User: The target is translation initiation factor 5A from a diatom: MSDSEDYHIESTDAGASATIPMEAGQIKKGGYMMIKGKPCKVLSISVSKTGKHGHAKCNFTAVDIFTGKKLEDMIPSSHGTTVPIVNKSDWEIIDIEGDALTLMDEGGNQKTDLNLPTVPETMAEEIREAWSGGENQITVSVQSAVGIEQIISYKKES

The starting design is a 66-residue minibinder: MTIEELAEEFIELLENAEEDDNTWYSILAAIRKENDLDGDEYWELFEAIDRVFDRMEEESEEEENQ

Where does it sit?

Reply: It lies across a largely β-strand surface. Binder helix 1 and the following loop meet target L43 and K70, and helix 2 runs past G68 and V119. Helix 3 stretches from the target's S153 to K156 segment across to K28, K29 and K41. All structures and binding effects here are computed, and none has been measured.

User: The first mutant has D to H at position 21 and R to P at position 32. The binder's D21 and R32 form salt bridges with target K69 and E126. What happens?

Reply: The calculation strongly disfavors it and finds no reliable bound arrangement. Losing the charge pairs could matter, as could a proline disrupting helix 2, but the effects can't be separated. The starting design remains the current lead.

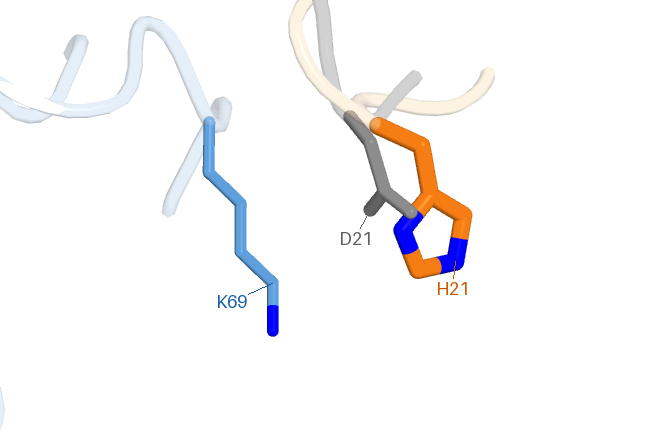
D to H at position 21 near target K69, with the old side chain gray, the new one orange and target residues blue. Here and below, any dashes link polar atoms that lie close in one sampled model; the discussion ignores those that don't recur across predictions.

User: What about F to V at position 53? That helix 3 ring rests against target G30, K41 and L43.

Reply: Predicted binding is sharply reduced, and the binder's placement becomes uncertain. Valine is short and branched, so it probably cannot cover the same surface.

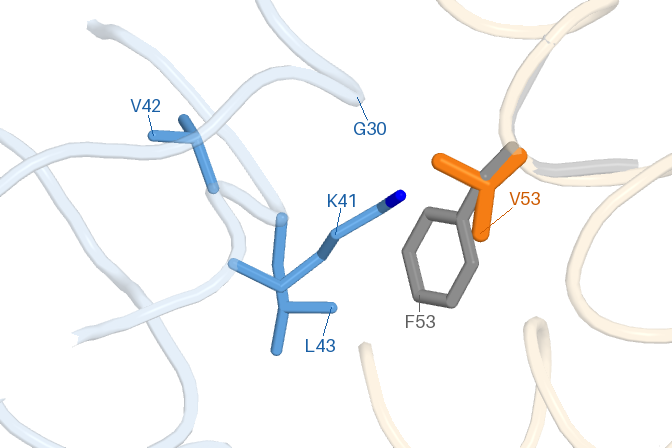
F to V at position 53, laid onto the earlier design's pose, with target G30, K41, V42 and L43.

User: And W to M at position 43 with F to Q at position 53? Binder W43 touches target D90, T139 to S141 and S153 to K155.

Reply: The predicted effect is strongly negative, again without a dependable complex. Helix 3 gives up two aromatic rings, probably costing much buried surface, though the share due to W43 is unknown.

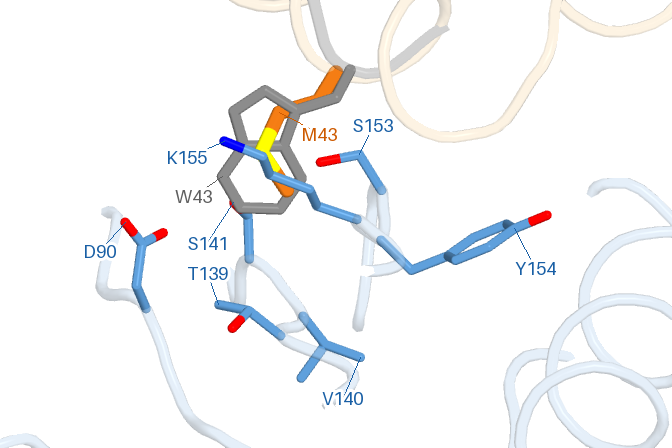
W to M at position 43, with target D90, T139 to S141 and S153 to K155.

User: Next is D to A at position 20, a loop residue that only grazes target K69 and K70.

Reply: Predicted binding is essentially unchanged. Alanine grazes the same lysines, while binder T23 gains a backbone hydrogen bond with target G68 and binder D40 meets K155. The aspartate seems dispensable, but the mutation is not kept.

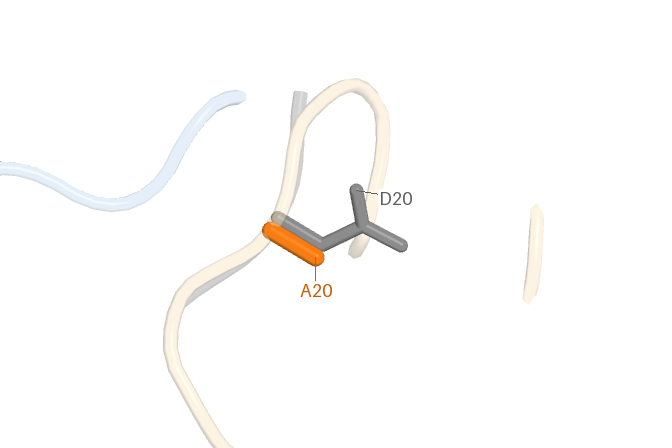
D to A at position 20, with no target residue close enough to be drawn.

User: How about E to I at position 15? This helix 1 glutamate lightly brushes target K29, L43 and K70.

Reply: The calculation favors it, and it becomes the current lead. I15 hydrogen-bonds to K70 through its backbone, while binder L14 loses touch with target V63. Any residue has that backbone, so isoleucine may help indirectly, by adjusting how the helix end sits.

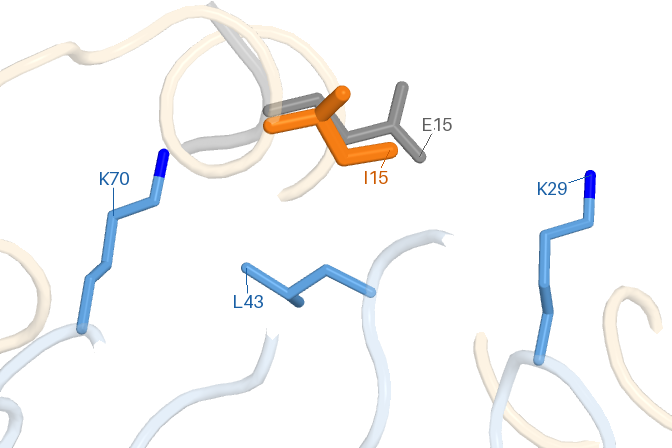
E to I at position 15, with target K29, L43 and K70.

User: Now T to D at position 23, where the loop shares a backbone hydrogen bond with target G68.

Reply: The predicted effect is neutral, so the current lead stays. D23 trades that bond for a salt bridge with target K69, plausibly an even exchange.

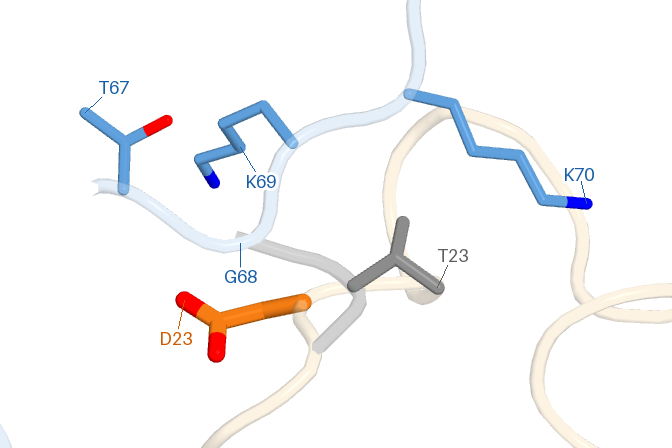
T to D at position 23, with target T67 to K70.

User: What does L to W at position 14 do? The leucine lies against target L43, and its backbone bonds to K70.

Reply: It is heavily disfavored by the calculation, which cannot place the binder with confidence. Tryptophan is probably too bulky for this spot.

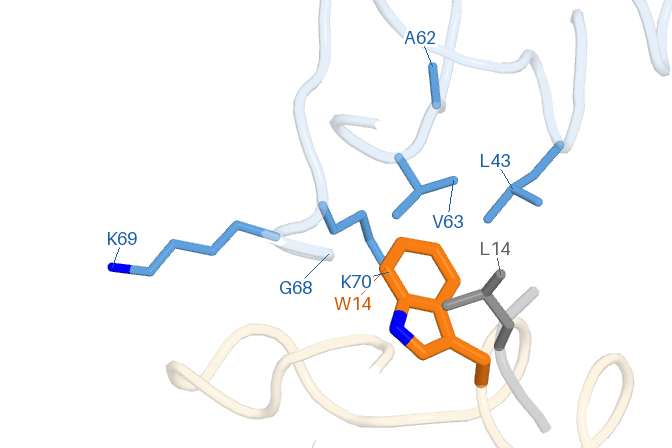
L to W at position 14, with target L43, A62, V63 and G68 to K70.

User: Take F to W at position 46 with F to N at position 53. Binder F46 contacts target I152 and S153, and F53 still covers G30, K41 and L43.

Reply: Predicted binding is reduced. W46 keeps its neighbors and adds a hydrogen bond to the I152 backbone, but N53 retains only K41, and binder Y25 leaves target P120. The lost coverage at 53 is a likely cause, though W46 can't be judged separately.

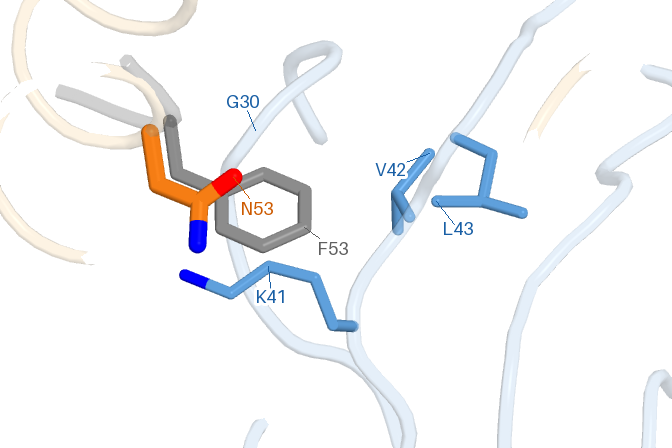
F to N at position 53, with target G30, K41, V42 and L43.

User: And Y to E at position 42 with M to I at position 56? Y42 touches target M123, and M56 touches target K29.

Reply: Together they leave predicted binding about level and are not adopted. I56 still meets K29, E42 has no lasting partner, and binder F46 loses target I152. Those lost contacts may be minor, unless the mutations offset each other.

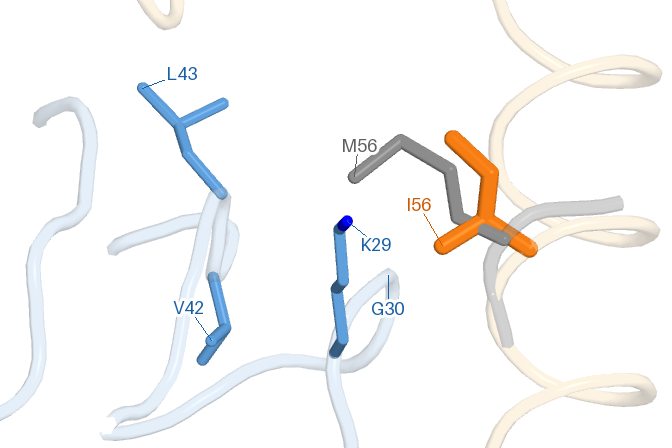
M to I at position 56, with target K29, G30, V42 and L43.

User: Suppose F to N at position 53 comes with E to P at position 57. Just past the F53 patch, binder E57 contacts target K28 and G30 and shares a backbone hydrogen bond with K29.

Reply: The predicted effect is severely negative, with no trustworthy binding mode. Proline lacks a backbone NH and may distort helix 3, compounding the loss of the ring.

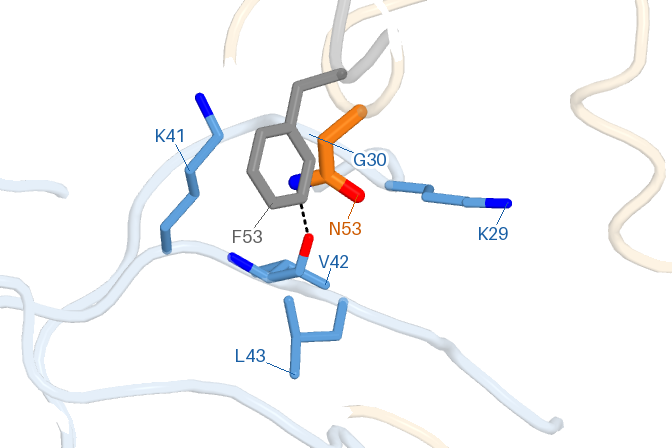
F to N at position 53, with target K29, G30 and K41 to L43.

User: What about F to A at position 53 alone, on that same G30, K41 and L43 patch?

Reply: Predicted binding is greatly reduced, and no clear complex emerges. Alanine suits helices, so the missing side-chain contact is the likelier explanation.

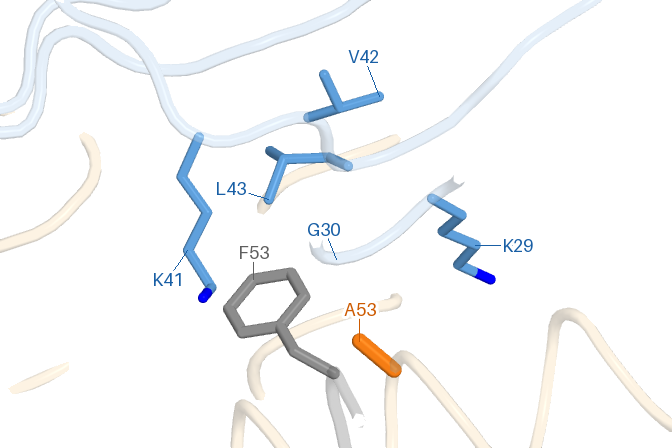
F to A at position 53, with target K29, G30 and K41 to L43.

User: Next come T to D at position 23 and E to Y at position 57. T23 bonds to target G68, while E57 lies along target K28 to G30.

Reply: This mutant is favored by the calculation and becomes the current lead, carrying both mutations. Y57 contacts K28 and G30 and reaches G31, though the K29 backbone bond drops out. D23 only skims T67 and G68, and binder L14 regains target V63. Since D23 alone is neutral, tyrosine probably supplies the gain, as glycines leave room for a ring to lie close.

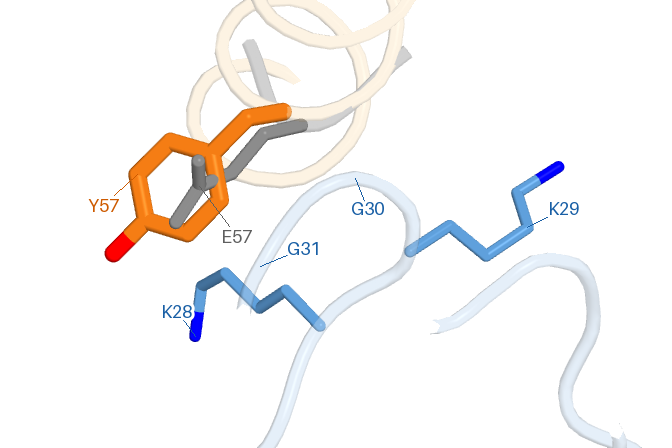
E to Y at position 57, with target K28 to G31.

User: How does D to N at position 40 fare? The aspartate touches target K155 and hydrogen-bonds to the K156 backbone.

Reply: Predicted binding is improved, and N40 joins the current lead. The contacts are the same, so they don't explain it. An amide can donate hydrogen bonds as well as accept them, which might suit a backbone partner.

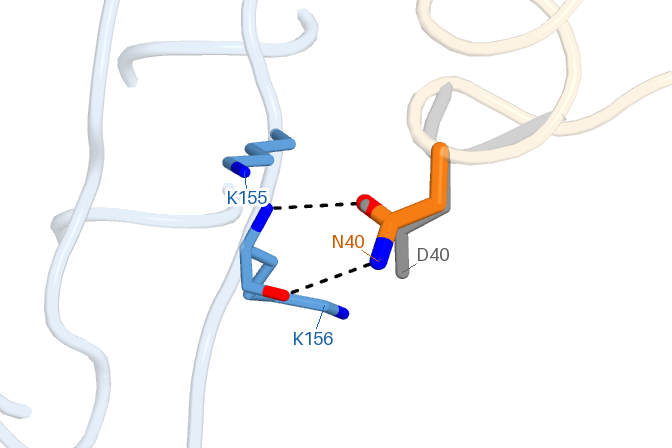
D to N at position 40, with target K155 and K156.

User: And E to S at position 19, a loop residue with no persistent target contact in the current lead?

Reply: The predicted effect is negligible, and E19 stays. Serine finds no partner either, which fits a peripheral position. Elsewhere, binder Y25 gains target G68 and binder L14 loses V63.

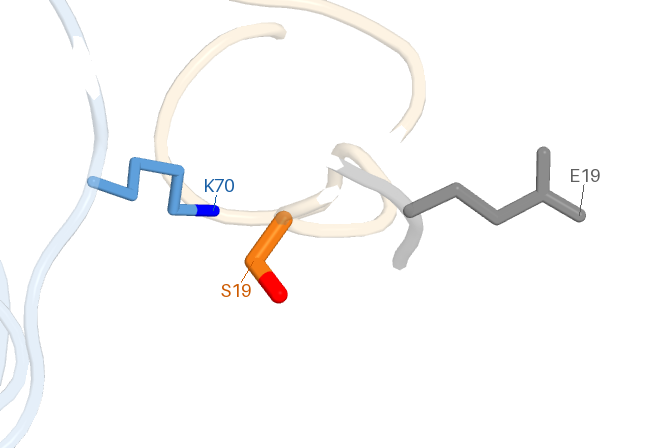
E to S at position 19, with target K70.

User: What about F to Q at position 53 by itself? The ring still spans target G30, K41 and L43.

Reply: The calculation strongly disfavors it. Q53 touches and hydrogen-bonds to K41, and binder D50 forms a salt bridge with that lysine. However, G30 and L43 are lost, and binder Y57 leaves G30 and G31. The polar gains apparently cannot replace the ring's packing.

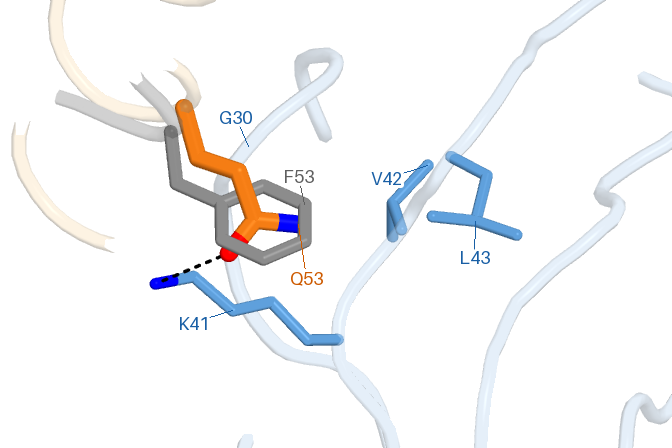
F to Q at position 53, with target G30, K41, V42 and L43.

User: Then F to L at position 53, against the same residues?

Reply: Predicted binding is again much reduced. Leucine keeps G30 and K41 but misses L43. As before, D50 pairs with K41 and Y57 leaves the glycines. Hydrophobicity alone seems insufficient, and phenylalanine may also help position Y57.

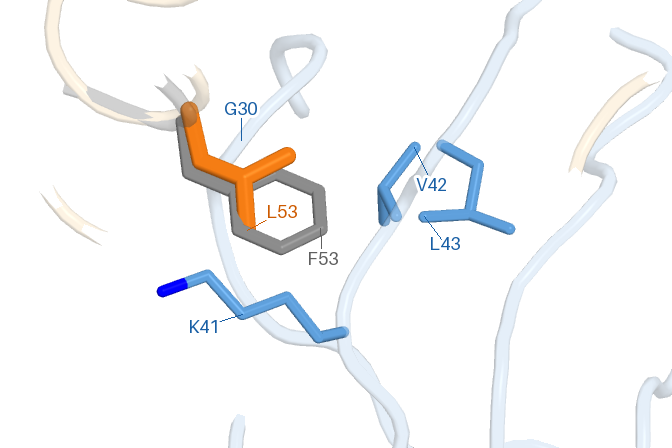
F to L at position 53, with target G30, K41, V42 and L43.

User: Consider F to A at position 10 with Y to W at position 25. F10 has no regular target contact, while Y25 touches target T67 and V119 and hydrogen-bonds to Q150.

Reply: The predicted effect is positive, and both enter the current lead. W25 gives up T67 and Q150, keeps V119, reaches I152 and hydrogen-bonds to the target F66 backbone. Binder D23 settles against G68, and binder W24 loses V63. The indole plausibly suits this nonpolar patch with a backbone partner nearby, but A10, though off the interface, could contribute indirectly.

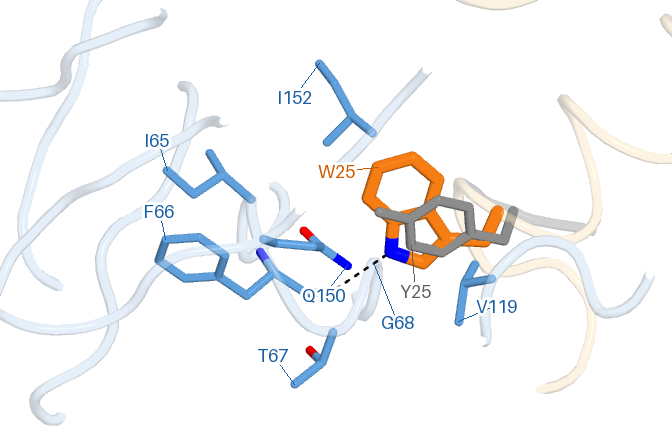
Y to W at position 25, with target I65 to G68, V119, Q150 and I152.

User: What happens with F to H at position 53, again facing target G30, K41 and L43?

Reply: Predicted binding is reduced, though less drastically than with leucine or glutamine. H53 keeps G30 and K41 and hydrogen-bonds to the lysine, but loses L43, which binder I15 now touches. A smaller, polar ring seems only a partial substitute.

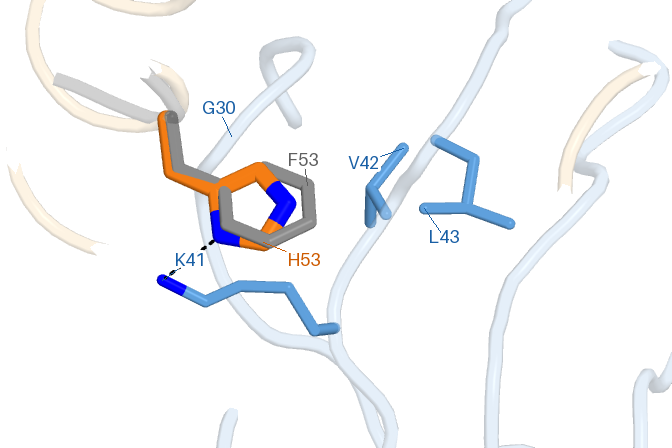
F to H at position 53, with target G30, K41, V42 and L43.

User: And I to K at position 15 with N to M at position 40? I15 bonds through its backbone to target K70, and N40 touches target K155 and bonds to the K156 backbone.

Reply: The pair is disfavored by the calculation and is not kept. K15 retains its bond and touches L43, while M40 keeps K155 but loses the K156 bond. That loss could be responsible, as could adding positive charge near target lysines.

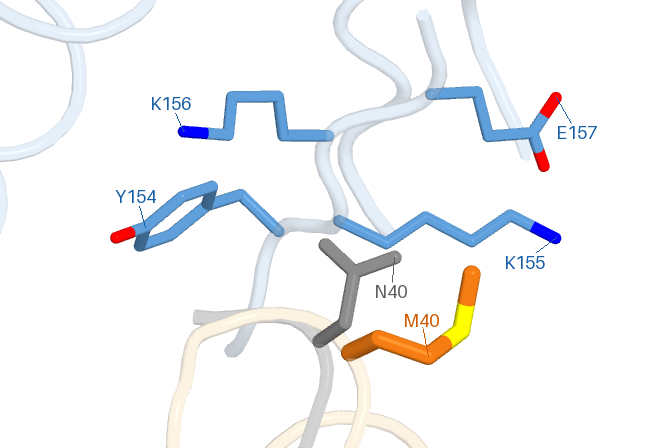
N to M at position 40, with target Y154 to E157.

User: Which design comes out best overall?

Reply: The current lead, with A10, I15, D23, W25, N40 and Y57: MTIEELAEEAIELLINAEEDDNDWWSILAAIRKENDLDGNEYWELFEAIDRVFDRMYEESEEEENQ

Its predicted binding is much improved over the start, and its interface is modelled with confidence.

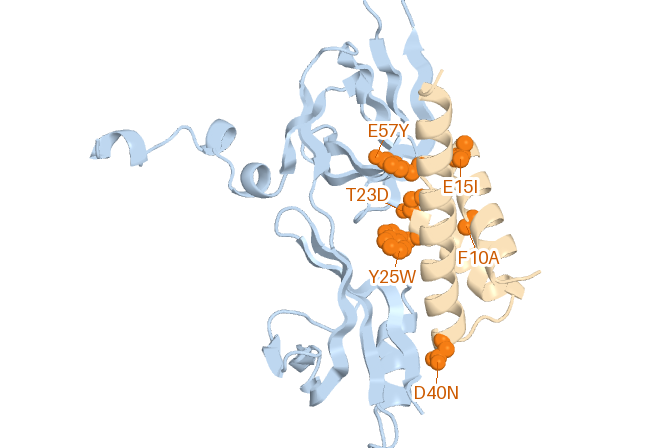
The final complex, with the target pale blue, the binder pale orange and side chains that differ from the start as orange spheres.

User: So what does this target want from a binder?

Reply: The predictions favor aromatic side chains along helix 3. The clearest case is binder F53, spanning target G30, K41 and L43. Beside it, Y57 lies over K28 and G31. F46 meets I152 and S153, and W43 covers the strands around S141 and Y154, though neither is changed in isolation. On helix 2, W25 appears to suit the V119 and I152 patch.

They also favor leucine at binder position 14, isoleucine at 15 and asparagine at 40. Backbone hydrogen bonds to target K70, G68 and K29 help define the modelled fit. Binder R32, D50 and E64 form salt bridges with target E126, K88 and K28, yet extra charge pairs bring no evident benefit. Loop positions 19, 20 and 23 tolerate the changes tried.

The predictions argue against smaller or polar replacements at 53, tryptophan at 14 and, less certainly, proline within the helices.